# Editing a minibinder against a phage protein from Actinomycetota

Target, a phage protein or one domain of it: MTAPLLEQLTAIADQEGLPIAVGLFTDSPAPATYLVATPLSDVFDVFADNRPGVEIEEVRLAVFTTGNYLTTRDRLTRGLLDADLTVTARRYVGFEADTGYHHYAIDVASHHQY

Starting binder, 69 residues: QRERERERRRLERERRRVARLGRRAIRKQRGKNPFLAANVRRALDILLSQPPSASIVAFHAKLFEKVLQ

This is the structural model for those sequences.
């Protein structure tokens, strides 16, 4: 039985000591590095529930950091691959001058064969 | 095909409505909490960068409404 994708991503972030939020990061003051997980498909009414029904199949894992985003990218990629998750895309989105954060995106898919 | 196009247009209108909520949420927070305003802007950017779907639009509506409370 495979854990829901958002639950797996939260566990990977916790293992790396990286703060993570689903949808919107609201902590203040913001950590130097944090993650936001945004579902990209099949999101309706499953955020806190492992029950059968709608399953999240793809999530954007956004990395925000004032430091070296490549180190965080590589740590996360290793954790994702170790969990048998698929990295469907990785890209540097840009530098956000008003906050001083780099924004890097990793798209992650859960692959199930029945 | 005709039903599919009508549904797509409906989702586009809803996405635009939710984007307006996002811009309102940004304005509300900009003077109070600029970091939160930036995070709402990032969420809005994700909404606008994706093809419209009912679940994604609803997800973002809930986020922006929570900020506007």
């Amino acid at each position: 039985m495979t854990a829901p994708l958002l639950e797996q991503l939260t566990a990977i972030a916790d293992q790396e000591g990286l703060p993570i939020a689903v949808g919107l990061f609201t902590d203040s003051p913001a950590p130097a590095t944090y993650l936001v997980a945004t579902p990209l498909s099949d999101v309706f009414d499953v955020f806190a529930d492992n029950r059968p029904g709608v399953e999240i199949e793809e999530v954007r894992l956004a990395v925000f950091t004032t430091g070296n985003y490549l180190t965080t990218r590589d740590r996360l990629t290793r954790g994702l691959l170790d969990a048998d998750l698929t990295v469907t895309a990785r890209r540097y989105v840009g530098f956000e001058a008003d906050t001083g954060y780099h924004h890097y995106a990793i798209d992650v898919a859960s692959h199930h064969q029945y | 095909q005709r039903e599919r196009e009508r549904e797509r247009r409906r989702l586009e209108r809803e996405r635009r409505r939710v984007a307006r909520l996002g811009r309102r949420a940004i304005r509300k927070q900009r003077g109070k909490n600029p970091f939160l305003a930036a995070n709402v802007r990032r969420a809005l950017d994700i909404l606008l960068s994706q093809p419209p779907s009912a679940s994604i639009v609803a997800f973002h509506a809930k986020l922006f409404e929570k900020v506007l409370q």

The site spans several target strands and neighbouring loops. It includes a nonpolar stretch from V22 to F25, aromatic residues such as Y34 and F64, a segment from T38 to D42, and the charged side chains R60 and E96. The binder faced it with its second and third helices.

All structures and binding effects described here were predicted from computer-generated interfaces, and none was measured.

## Trial 1: R41D

R41D left predicted affinity essentially unchanged. Neither arginine nor aspartate at this helix 2 position held a lasting contact with the target, which probably explains why reversing the charge mattered so little. The starting binder remained the best design so far.

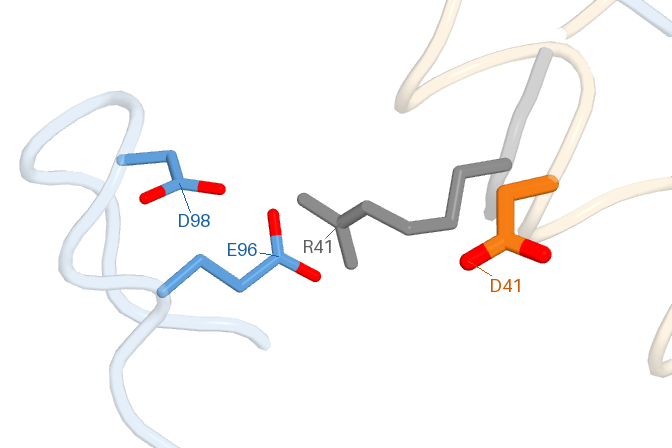
R41D near target E96 and D98, with the old side chain in gray, the new one in orange and target residues in blue. Dashes in these pictures mark polar contacts in a single prediction; only those that persist from model to model count as bonds in the text.

## Trial 2: I56F, K62Y and L63Y

With I56F, K62Y and L63Y together, the modelled interaction got much weaker. In helix 3, I56 had rested against target L40 and L63 against target G23 and L24, while K62 had no regular partner. The variant could not be placed reliably. Aromatic rings may have crowded the interface, but the trial did not separate their effects, and all three were dropped.

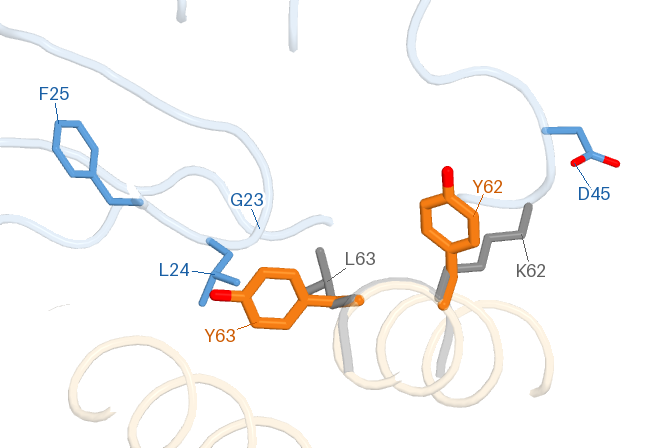
L63Y and K62Y, laid onto the earlier design's pose, with target G23, L24, F25 and D45.

## Trial 3: I56V

I56V made little difference to predicted binding. Valine, one carbon smaller than isoleucine, gave up the contact with target L40 and only grazed target S41. That packing seemed to contribute modestly in this design. I56 was retained.

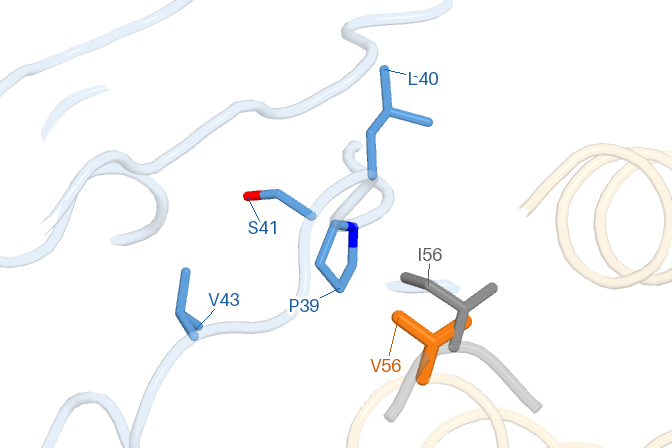
I56V beside target P39, L40, S41 and V43.

## Trial 4: N39Y

N39Y was predicted to impair binding severely. From helix 2, the asparagine had lain against target F25 and formed hydrogen bonds to its backbone and to target Y34. No dependable binding arrangement emerged with tyrosine, whose rigid ring probably could neither fit the space nor reproduce the amide's bonds. The edit was discarded.

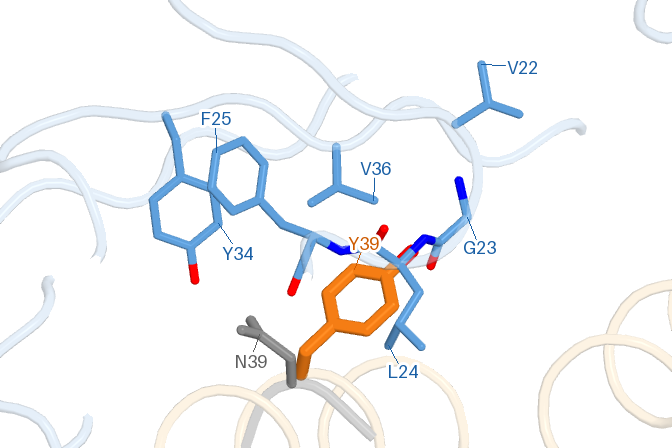
N39Y, laid onto the earlier design's pose, among target G23, L24, F25, Y34 and V36.

## Trial 5: R42E

Predicted affinity stayed about level after R42E. The arginine, in helix 2, had made a salt bridge to target E96, a hydrogen bond to target Y34 and contact with target F64. Glutamate instead paired with target R60 and leaned on target H103, hydrogen-bonding to it.

Nearby, binder P34 reached target T99 and binder N39 gained contacts with target G23 and L24, while binder V40 lost target L24. With partners available for either charge, position 42 apparently traded one network for another of similar worth. R42 stayed.

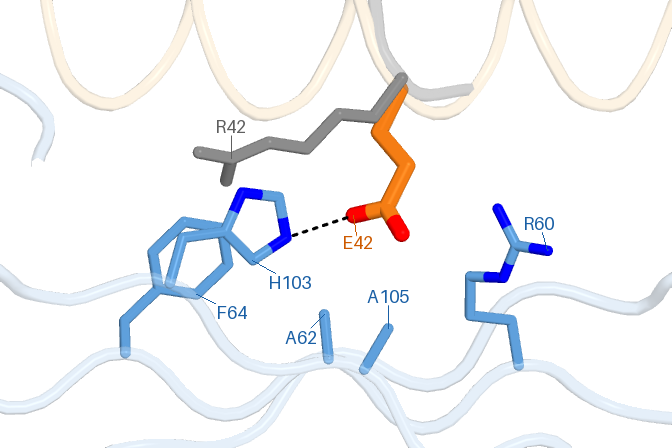
R42E, with the old binder laid onto the new pose, near target R60, A62, F64 and H103.

## Trial 6: L63Y

L63Y alone produced a far poorer predicted binder. Leucine's contacts with target G23 and L24 gave way to an unreliable placement of the whole binder. Because glycine has no side chain, a residue facing it approaches the backbone closely, and tyrosine may have been too bulky and polar there. This edit could by itself account for the loss in trial 2, and it was again rejected.

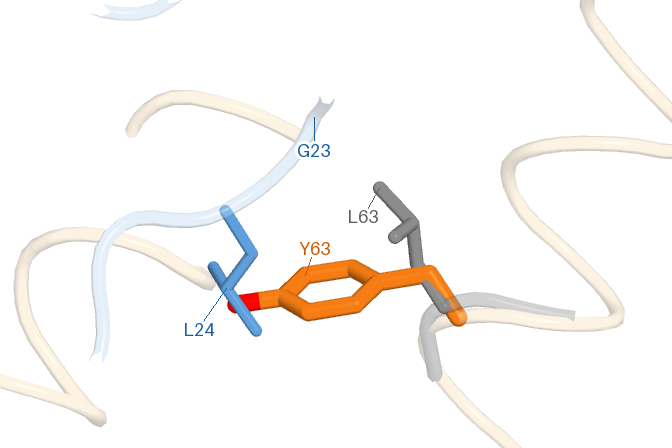
L63Y, laid onto the earlier design's pose, opposite target G23 and L24.

## Trial 7: L36M, R41Y and R42I

Combining L36M, R41Y and R42I decreased predicted affinity. In helix 2, L36 had touched target L24, R41 had been unengaged, and R42 had bonded to target Y34 and E96. Isoleucine cannot make those polar bonds, and methionine is more flexible than leucine. Either might have contributed, but the variant's position was too uncertain to tell. None of the edits was kept.

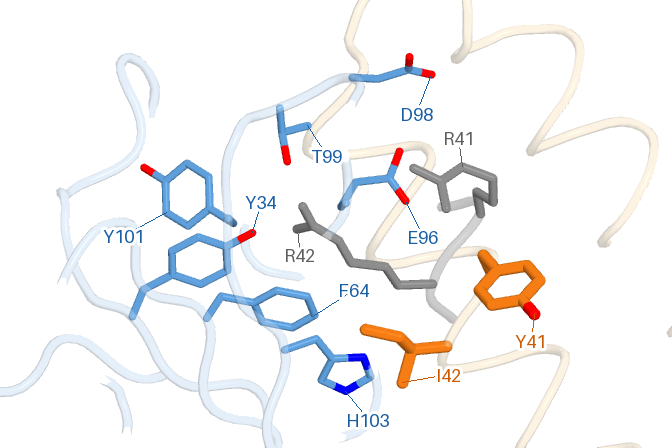
R42I and R41Y near target Y34, F64, E96, Y101 and H103.

## Trial 8: A38Q, R41K and I56W

The modelled interaction got weaker with A38Q, R41K and I56W. A38, in helix 2, had only brushed target T99, R41 had lacked a partner, and I56 had met target L40. Lysine preserved the charge, whereas glutamine and tryptophan added bulk. Crowding was plausible, though without a trustworthy complex no single cause could be identified. The starting binder was still the best design so far.

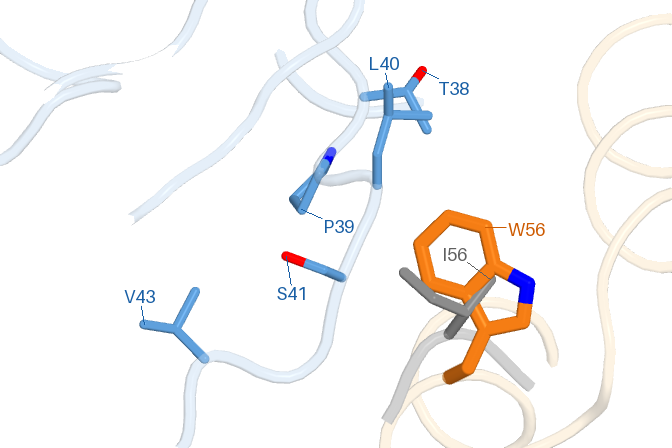
I56W alongside target T38, P39, L40, S41 and V43.

## Trial 9: S49D

S49D increased predicted affinity. Neither residue at this position, at the end of helix 2, made a persistent target contact in this comparison, so direct contacts did not explain the gain. Attraction between the new negative charge and nearby target R60 was one possibility. The D49 variant became the best design so far.

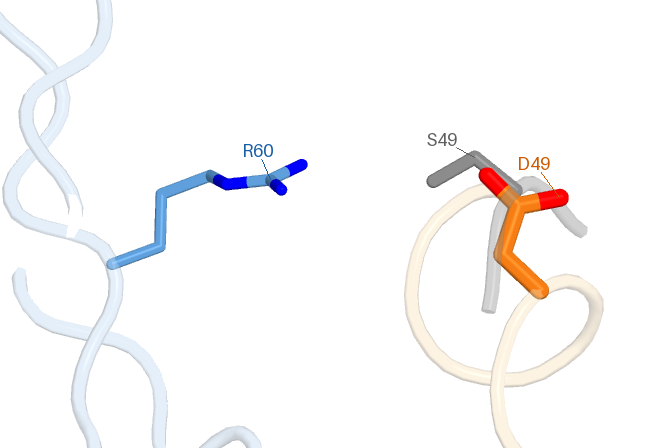
S49D and target R60.

## Trial 10: F35D, R42Q and I56M

Predicted affinity was much lower with F35D, R42Q and I56M. F35, early in helix 2, had covered target A30 and Y34, R42 had paired with target E96, and I56 now lay along target P39, L40 and S41. The variant found no convincing placement. Putting a charge on a nonpolar patch and removing a salt bridge could both have been costly, but neither was tested alone. The set was dropped.

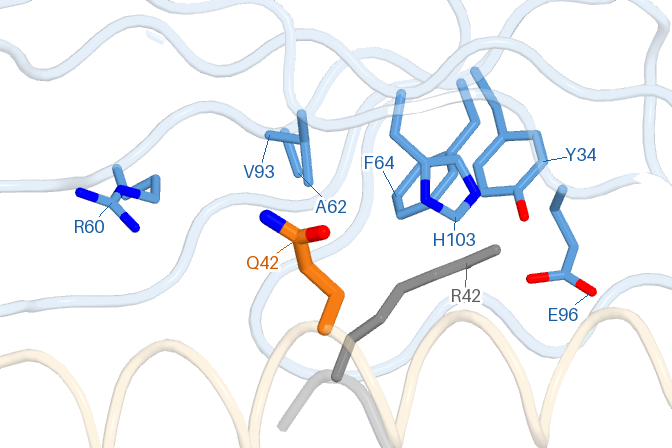
R42Q among target Y34, R60, F64, E96 and H103.

## Trial 11: N39Q

N39Q was predicted to improve binding. Glutamine preserved the hydrogen bond to the target F25 backbone and settled against target L24 and F25. Both binder residues 39 and 42 lost their hydrogen bonds to target Y34, and binder V40 lost touch with target L24.

The extra methylene apparently improved packing while keeping the neutral amide, something the tyrosine of trial 4 could not offer. Q39 joined D49 in the best design so far.

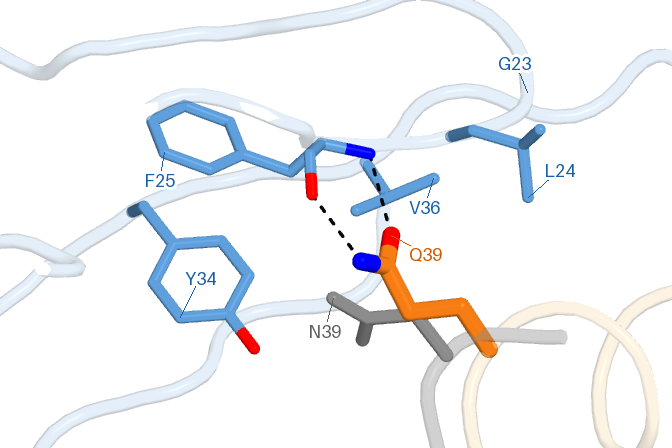
N39Q with target G23, L24, F25, Y34 and V36.

## Trial 12: R42H, I46P and S55D

R42H, I46P and S55D together left the modelled interaction about as strong as before. The binder shifted, and H42 exchanged arginine's contacts with target F64 and E96 for a hydrogen bond to target T38 and packing against target R60, A62 and H103. In helix 2, I46 had touched target T38, whereas P46 met target L40. In helix 3, D55 lost serine's hydrogen bond to target D42, which a second negative charge would tend to repel.

Binder P34 gained target D98 and T99, and binder F35 also reached T99. However, binder L36 and Q39 left target L24, and binder Q50 left target L40. Gains and losses may have cancelled, with proline possibly straining the helix. The edits were not adopted.

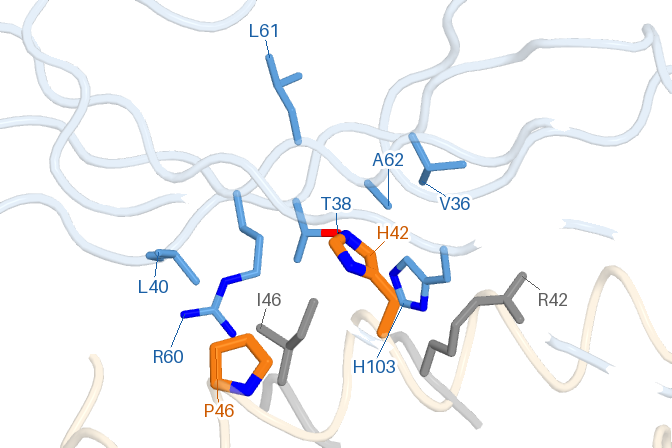
R42H and I46P near target T38, L40, R60, A62 and H103.

## Trial 13: R42H, I46A and F59Y

R42H, I46A and F59Y gave a far better predicted binder. H42 again gave up arginine's salt bridge and hydrogen-bonded to target T38, nestling among target V36, R60, A62 and H103. A46 only skimmed target T38, L40 and R60. In helix 3, Y59 kept phenylalanine's contact with target P39 but not those with target V22 and G23.

Binder P34 and F35 made the same gains at the target's D98 and T99 loop as in trial 12. Binder Q39 lost target L24, and binder S55 lost its bond to target D42. Small, helix-favoring alanine may have let histidine settle against the strands without the cost of proline, but no variant isolated any of these edits. All three entered the best design so far.

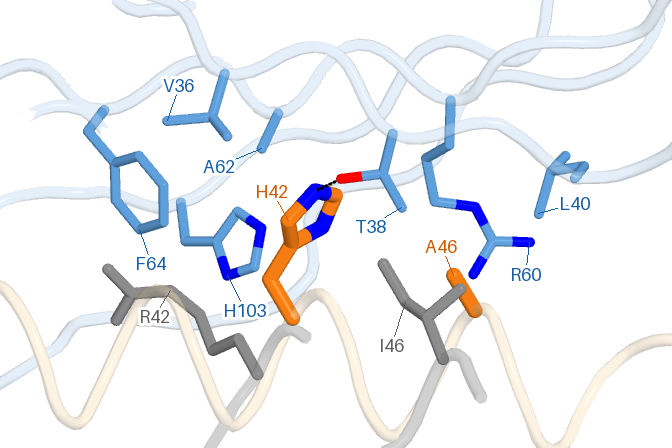
R42H and I46A with target V36, T38, L40, R60, A62 and H103.

## Trial 14: L63N

Predicted affinity decreased sharply with L63N. Asparagine scarcely reached target G23 and L24, where leucine had fitted closely. Binder S53 and I56 gained contacts with target D42, while binder Q50 lost target L40. Together with L63Y, this suggested that position 63 needed a medium-sized nonpolar side chain. L63 was retained.

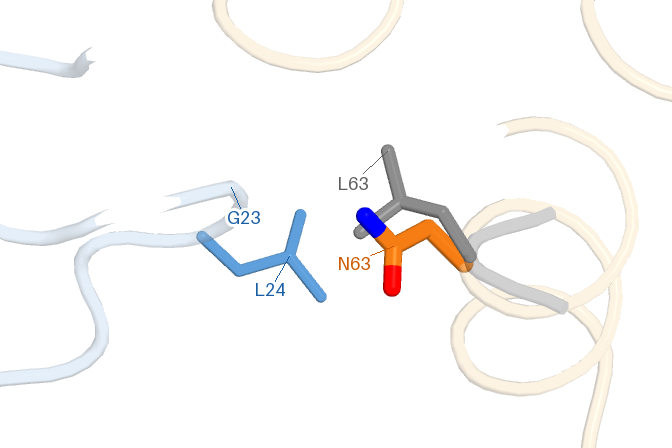
L63N opposite target G23 and L24.

## Trial 15: P34H, D45E and D49W

P34H, D45E and D49W, all in helix 2, were predicted to impair binding greatly. P34 had sat against target D98 and T99, D45 had grazed target R60, and D49 by now formed a salt bridge with that arginine. Tryptophan removed this charge pair and histidine replaced a rigid proline, but the binder's uncertain placement left their shares unresolved. The edits were rejected.

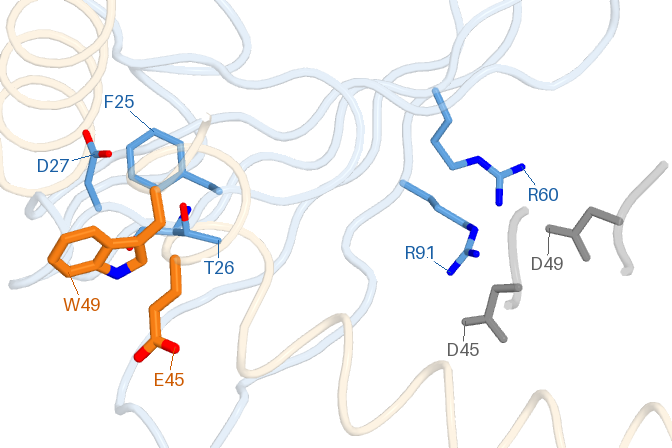
D49W and D45E, laid onto the earlier design's pose, with target residues including R60 and R91.

## Trial 16: D45G, Q50K and V67S

There was no clear change in predicted affinity after D45G, Q50K and V67S. G45, like aspartate, hardly met target R60. K50, in the loop between helices 2 and 3, kept glutamine's contact with target L40 and added a salt bridge to target E58. S67, in helix 3, lost most of valine's contact with target L24.

Binder A38 reached target F64, and binder S53 and S55 hydrogen-bonded to target D42, but binder I56 left target L40. The new contacts may merely have offset lost packing and glycine's helix-loosening effect. The best design so far was unchanged.

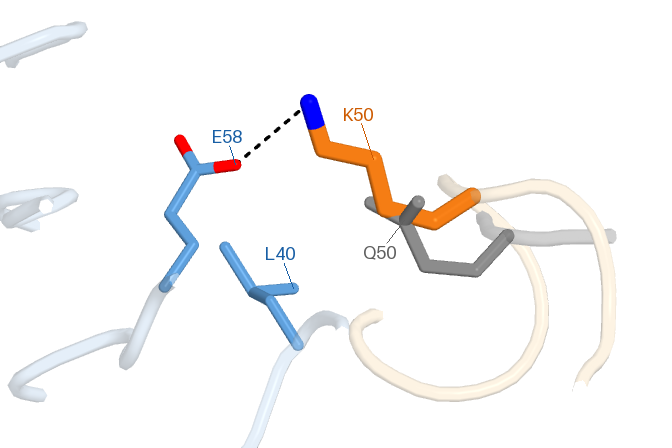
Q50K beside target L40 and E58.

## Trial 17: Q39K

Q39K made the modelled interaction much weaker. Glutamine had bonded to the target F25 backbone while enclosed by target F25, V36 and F64. With lysine, no credible complex was obtained. Its charge was probably hard to bury in these nonpolar surroundings, and it cannot accept a hydrogen bond as an amide can. Q39 was kept.

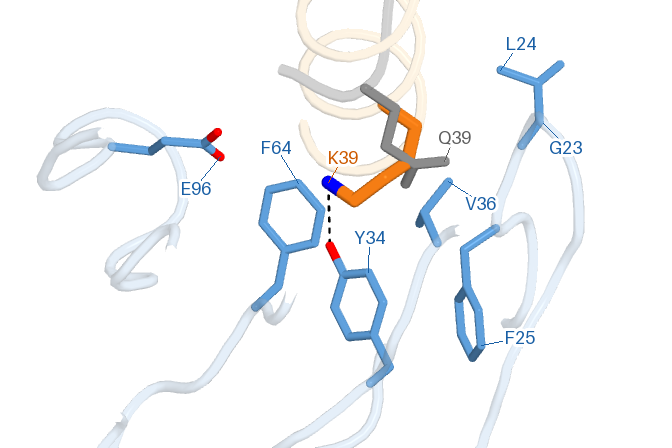
Q39K among target L24, F25, Y34, V36, F64 and E96.

## What this target wants from a binder

The best design overall came from trial 13. It carried N39Q, R42H, I46A, S49D and F59Y, and its predicted affinity was far higher than that of the starting binder, with a confidently modelled interface.

Final binder: QRERERERRRLERERRRVARLGRRAIRKQRGKNPFLAAQVRHALDALLDQPPSASIVAYHAKLFEKVLQ

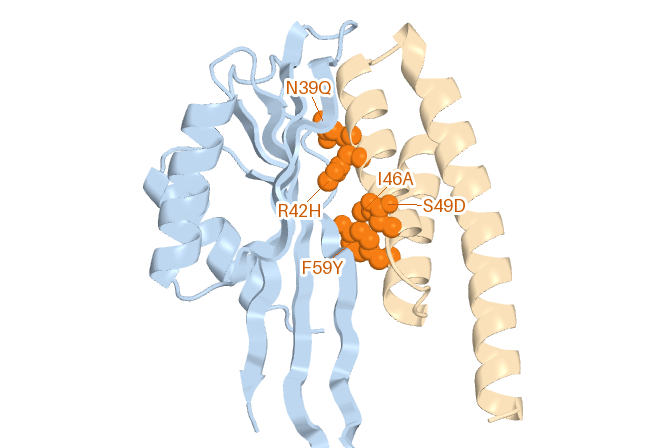
The final complex, with the target in pale blue, the binder in pale orange and side chains that differ from the start as orange spheres.

The predictions favor a neutral amide at binder position 39, preferably glutamine, bonded to the target F25 backbone. They also favor leucine at 63 against target G23 and L24, and aspartate at 49 near target R60. Histidine at 42, bonded to target T38, was favored in combination with alanine at 46 and tyrosine at 59.

Nonpolar contacts completed the modelled interface: binder P34 and F35 met the target loop around T99, F35 also covered target Y34 and Y101, binder L36 and V67 flanked target L24, and binder I56 lay along target P39 to S41. Binder R41 ended up paired with target E96, although its charge had mattered little at the start.

The predictions argue against tyrosine or lysine at binder position 39 and against tyrosine or asparagine at 63. Aromatic residues at 56, aspartate at 35 and tryptophan at 49 deserve caution, though they were tested only in combinations. Variants with new salt bridges did not always gain predicted affinity, so preserving the close fit around target G23, L24 and F25 appears to be the first priority.